# Fitting a minibinder to a WH1 domain

An exposed protein sheet poses a chemical problem: a binder must cover greasy side chains while satisfying the charges and backbone groups around them. Here a 93-residue minibinder faces a WH1 domain-containing protein from Strongyloidea. All structures and binding outcomes come from computation, not experiment.

Target: MAAAAAEVMIYNENRKQWQAPAGCEGKISSIQVLHNAIRQTFRIIAIREQDGAWVLNCNIHHKLKYHTATPTFHQWRDEQRQVYGLNFSSEKEARDFVSAVGQAIDYLNHQFVHGGEYQVPNGEAFYVLSFL

Starting binder: DEDEKIAEEFVELLKQGKYEDAVKLAKTAPNKARMIQALLKAFARFIESKGKSPEDFEKELSELIENTKPEEGESFLDAIVKFLIKFYKKKLQ

Each trial mutates the incumbent, the best design so far. Residues belong to the binder unless marked as the target's.

## Helix 4 and the loop before helix 3

Trial 1. E66, in helix 4, hydrogen-bonds to target N36 and forms a salt bridge with target R39. Does E66D weaken predicted binding?

Result: No, it is about unchanged, and the incumbent stays. The pose shifts and the shorter acid pairs with target R39 and R43, perhaps offsetting the lost hydrogen bond.

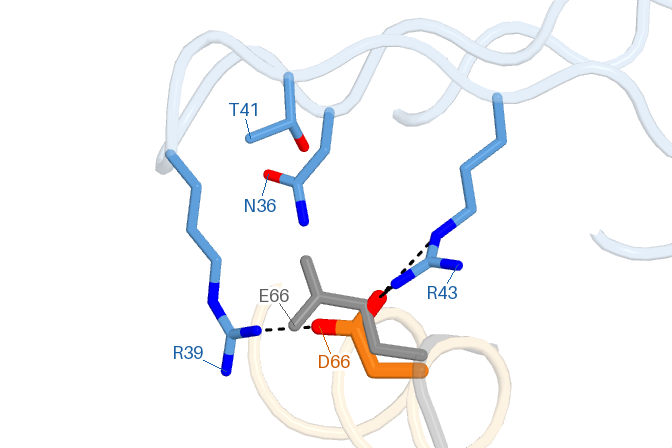
E66D near target N36, R39, T41 and R43, with the old side chain gray, the new one orange and target residues blue. Throughout, dashed lines are the polar contacts of just the one model drawn; the text goes by what most predictions agree on, which may be fewer bonds.

Trial 2. Loop residue P30 grazes target E49 and Q50. E58 rests against target I38 and F126, L61 has no lasting contact, and F76, in helix 5, lies on target I47 and W54. How does P30T/E58L/L61V/F76L compare with the incumbent?

Result: Its predicted affinity falls far short, and no reliable pose emerges. Losing the F76 ring may contribute, but the mutations cannot be separated.

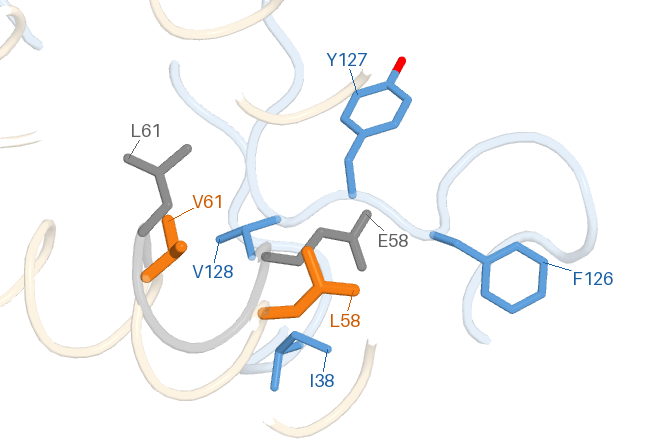
E58L and L61V near target I38, F126, Y127 and V128.

Trial 3. K32, in helix 3, bonds backbone to backbone with target E49 and touches target D51 and G52. Loop residue P70 meets target V55 and L56. Following K32Y and P70K, how does binding compare?

Result: It is predicted to be much worse, with no dependable placement. Lysine plausibly suits this acidic target loop, and proline may stiffen the binder's own.

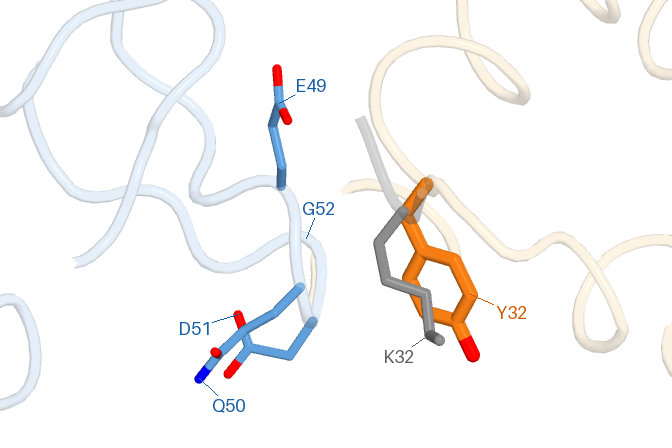
K32Y beside target E49, Q50, D51 and G52.

Trial 4. P30 only skims the target, and L61 makes no stable contact. Do P30L and L61T make the binder stick better?

Result: No, predicted binding worsens and the pose becomes uncertain. The old contacts do not explain this; these residues may support the binder's shape.

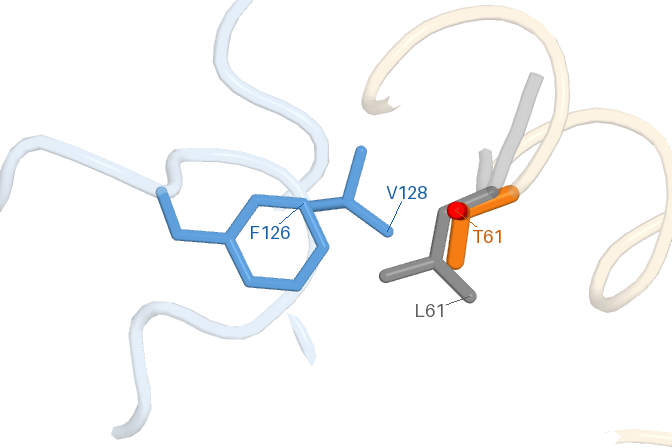
L61T near target F126 and V128.

## Around the target's tryptophan

Trial 5. Loop residue N31 leans on target E49, F76 covers target I47 and W54, and neither E48 nor L61 holds a contact. Which way do N31L, E48P, L61F and F76S shift affinity?

Result: Sharply downward in the prediction, leaving no trustworthy pose. Proline could disrupt helix 3, and serine offers little to a hydrophobic patch.

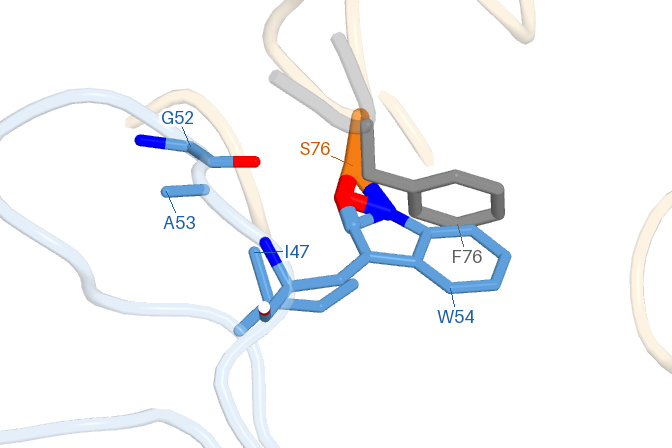
F76S beside target I47, G52, A53 and W54.

Trial 6. Loop residue T68, like F76, presses on target W54; it also makes a backbone hydrogen bond with target N57. Do T68N and F76L weaken binding?

Result: Yes, predicted binding is far weaker, without a settled pose. Altering both neighbors of the tryptophan may leave it poorly covered.

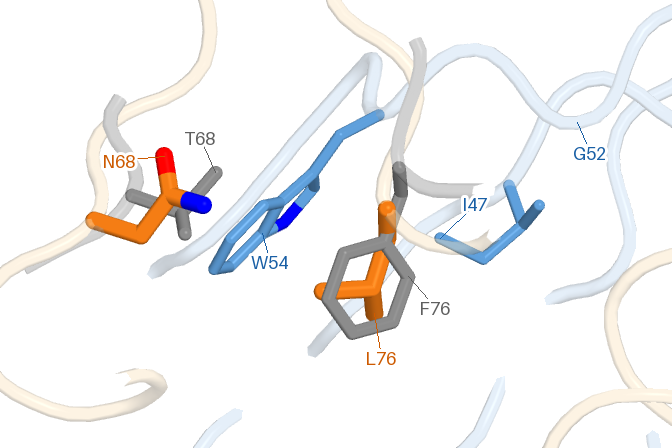
F76L and T68N near target I47, G52 and W54.

Trial 7. E48 and F57 lack regular contacts, S62 brushes target N36 and I38, and S75 skirts target D51 through A53. How does E48N/F57K/S62T/S75V compare?

Result: It falls far below the incumbent in predicted affinity and cannot be placed reliably. A charge at 57 might destabilize the fold, or the branched replacements might crowd the interface.

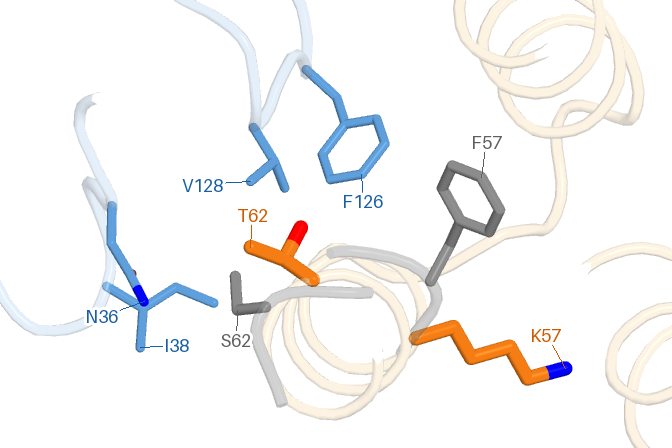
S62T and F57K, overlaid on the incumbent's pose, near target N36, I38, F126 and V128.

Trial 8. N31 sits against target E49, while A44, in helix 3, just reaches target Y127. Following N31Q and A44S, how does binding compare?

Result: It is predicted to be worse, and the pose is unresolved. Such mild mutations suggest little room for extra length or polarity at one of these sites.

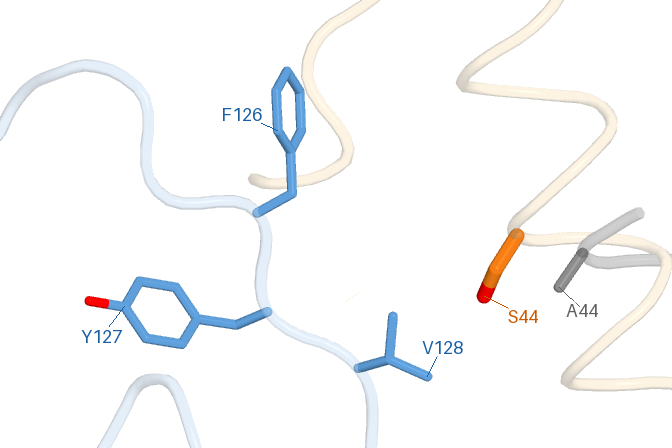
A44S near target F126, Y127 and V128.

Trial 9. P54 and loop residue E74 have no persistent contacts, S62 grazes target N36 and I38, and E66 engages target N36 and R39. Do P54L, S62G, E66D and E74Y make the binder stick better?

Result: Yes, predicted binding improves, and this becomes the incumbent. Y74 settles on target W54, while D66 bonds to target N36 and bridges target R39 and R43. G62 skims target N36, and L54 stays clear. Since E66D alone is neutral, the added ring is a plausible contributor, though untested alone.

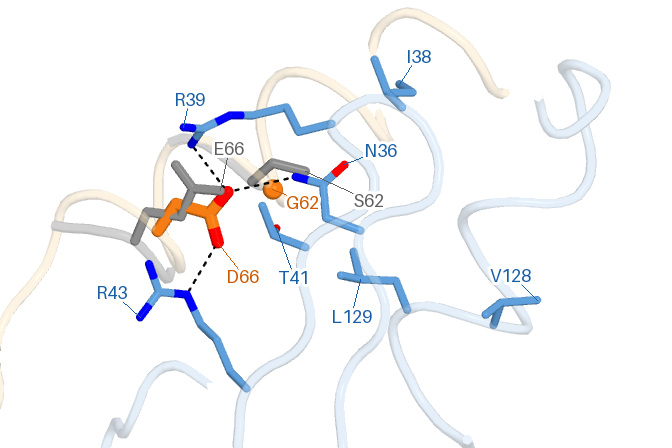
E66D and S62G near target N36, I38, R39, T41, R43, V128 and L129.

## The rim and the loop into helix 5

Trial 10. K41, in helix 3, has no consistent contact in this incumbent, and S75 skims target D51 through A53. Which way do K41F and S75R shift affinity?

Result: Downward, by prediction. F41 reaches target L132 and I36 meets target I47, but R75 gains nothing and Q37 loses its hydrogen bond to target Q32. The added packing apparently fails to compensate.

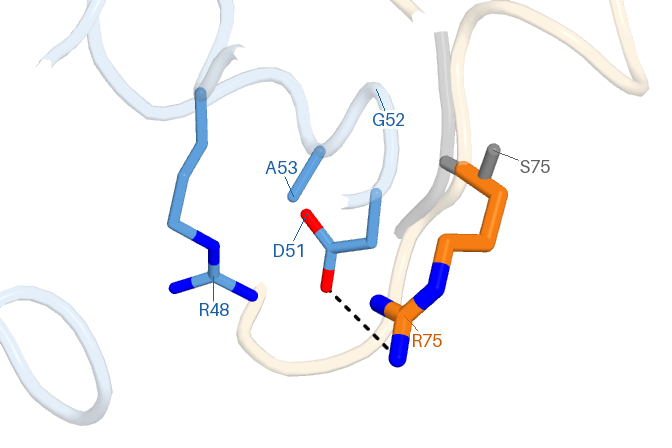
S75R near target R48, D51, G52 and A53.

Trial 11. T68 lies against target W54 and makes a backbone bond with target N57. Does T68S weaken binding?

Result: No, predicted binding is about the same, and the incumbent stays. S68 merely brushes target N57, so threonine's contacts seem dispensable here.

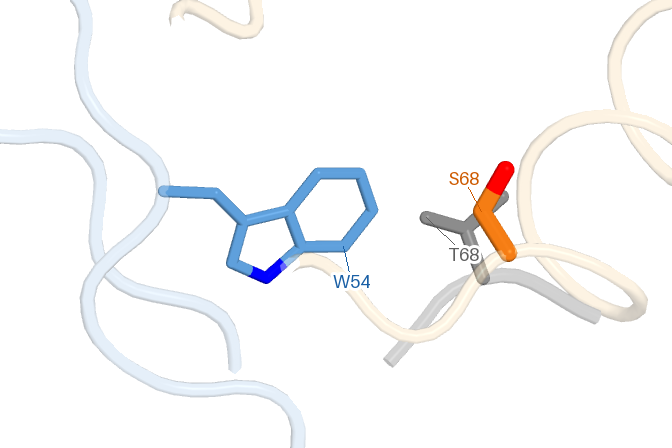
T68S beside target W54.

Trial 12. Neither E63, in helix 4, nor V81, in helix 5, touches the target consistently. How does E63D/V81A compare?

Result: It outperforms the incumbent in predicted affinity and replaces it. D63 forms a salt bridge with target R39, while A81 remains out of contact. The shorter acid may position its charge better, though V81A could help internally.

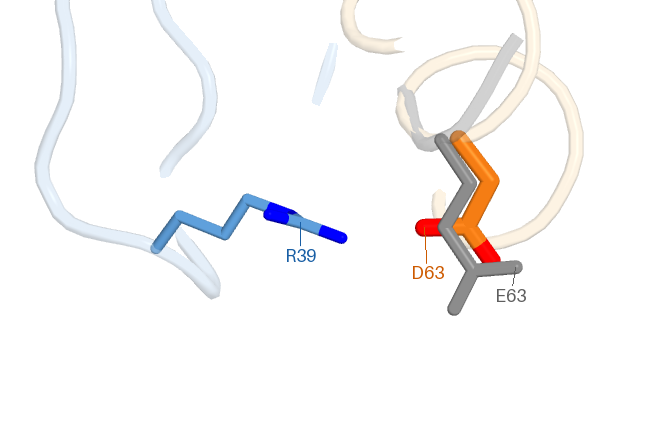
E63D beside target R39.

Trial 13. Loop residue K69 has no stable partner. F76 covers target I47 and W54 and bonds backbone to backbone with target G52. Following K69M and F76V, how does binding compare?

Result: It is predicted to be worse. V76 keeps those partners, M69 finds none, and I36 gains contact with target I47. Valine probably fills the patch less completely, although K69M may share the blame.

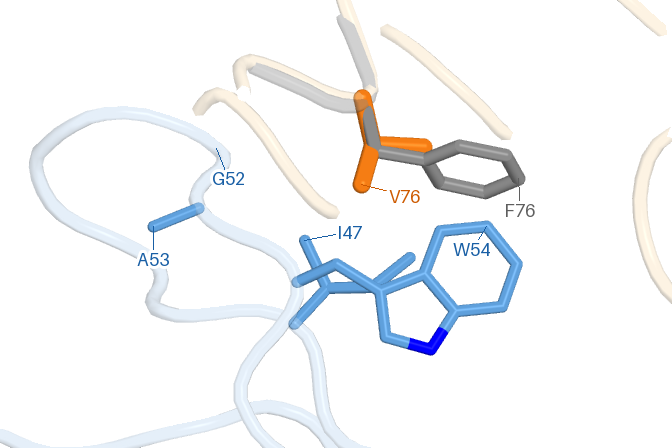
F76V near target I47, G52, A53 and W54.

## Helix 5 and the flanking helices

Trial 14. L77, in helix 5, grazes target G52. Does L77F make the binder stick better?

Result: Yes, predicted binding improves, and F77 is carried forward. Its backbone hydrogen-bonds to that of target G52, while L61 and I65 reach target Y127. The ring may act indirectly, seating the helix better.

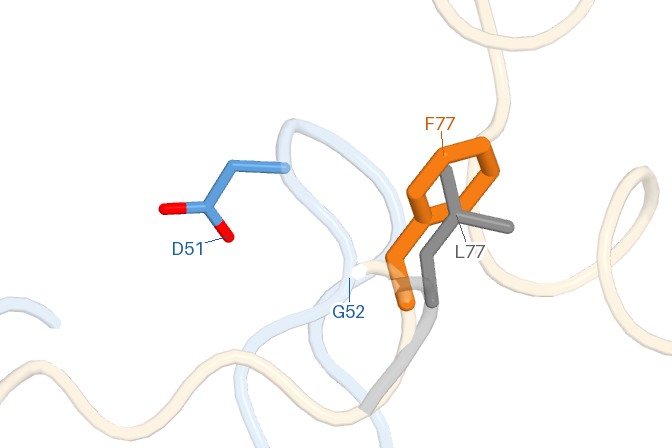
L77F near target D51 and G52.

Trial 15. N31 now hydrogen-bonds to target E49, L61 rests on target Y127, E71 has no regular partner, and F76 covers target I47 and W54. Which way do N31F, L61M, E71K and F76Y shift affinity?

Result: Steeply downward in the prediction, with a shifted pose. Y76 keeps its contacts, M61 moves to target L129, and K71 brushes target W54. F31 cannot supply the hydrogen bond, a possible cause, while K32 loses target G52 and I65 loses target Y127.

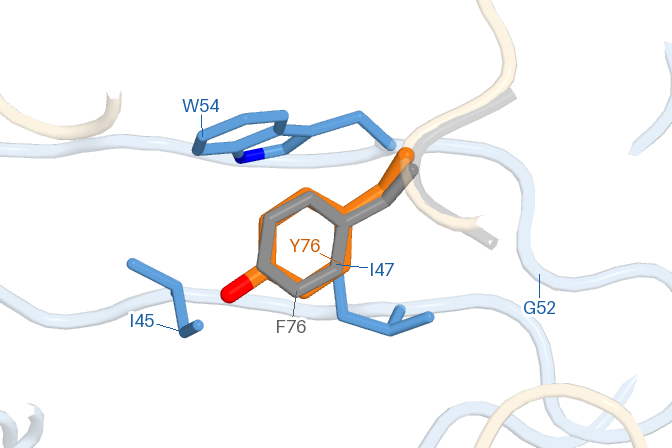
F76Y near target I45, I47, G52 and W54.

Trial 16. I36, in helix 3, just touches target I47. Y74 lies on target W54, and their backbones hydrogen-bond. Do I36K and Y74F weaken binding?

Result: Yes, predicted binding is much weaker. F74 preserves both interactions and K36 bonds to target Q32, but L40 loses target F131, and L61 and I65 lose target Y127. A charge beside the hydrophobic patch is the likelier cause, though the lost hydroxyl may matter.

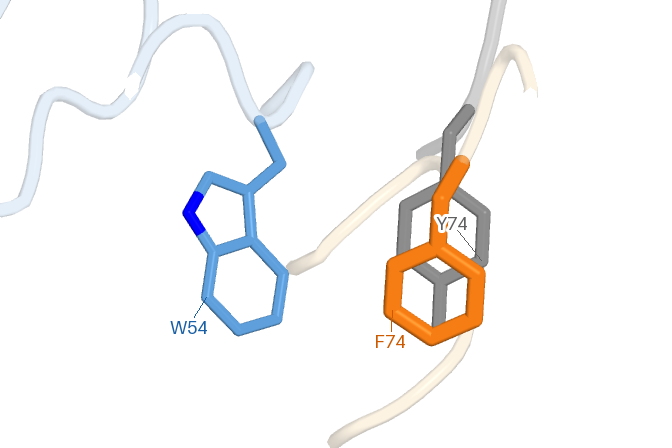
Y74F beside target W54.

Trial 17. Neither loop residue S53 nor F57, in helix 4, holds a target contact. How does S53T/F57I compare?

Result: It surpasses the incumbent in predicted affinity and is kept. Neither new residue engages the target, so the effect is probably indirect. D66 gains a hydrogen bond to target T41, while L61 and I65 release target Y127.

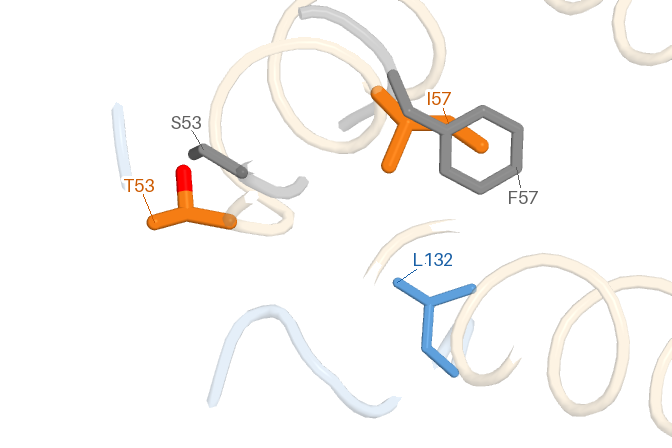
F57I and S53T, shown with target L132.

## What this target wants

The best design carries S53T, P54L, F57I, S62G, E63D, E66D, E74Y, L77F and V81A. It has a confidently modelled interface and is predicted to bind far better than the start.

Final binder: DEDEKIAEEFVELLKQGKYEDAVKLAKTAPNKARMIQALLKAFARFIESKGKTLEDIEKELGDLIDNTKPEEGYSFFDAIAKFLIKFYKKKLQ

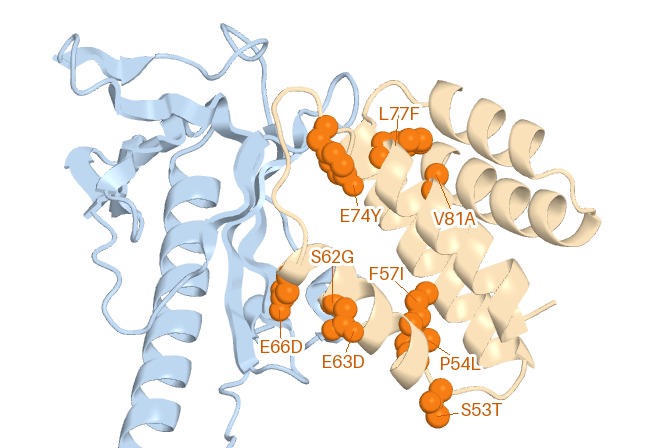
The final complex, with the target pale blue, the binder pale orange and side chains that differ from the start as orange spheres.

The predictions favor hydrophobic cover on the target's sheet: F76 over target I45, I47 and W54, with I65 and Y74 also meeting that tryptophan. L40 and L61 cover target F131. Backbone bonds secure the edges, from Y74 to target W54 and from F76 and F77 to target G52.

They also favor short acids at 63 and 66, facing target R39 and R43, and polar N31 and Q37, bonding to target E49 and Q32. Position 68 tolerates threonine or serine.

Be wary of replacing N31 or F76, placing charge at 36 or 57, or putting proline inside helix 3. Each accompanies weaker predicted binding, though always alongside other mutations, so these cautions remain inferences.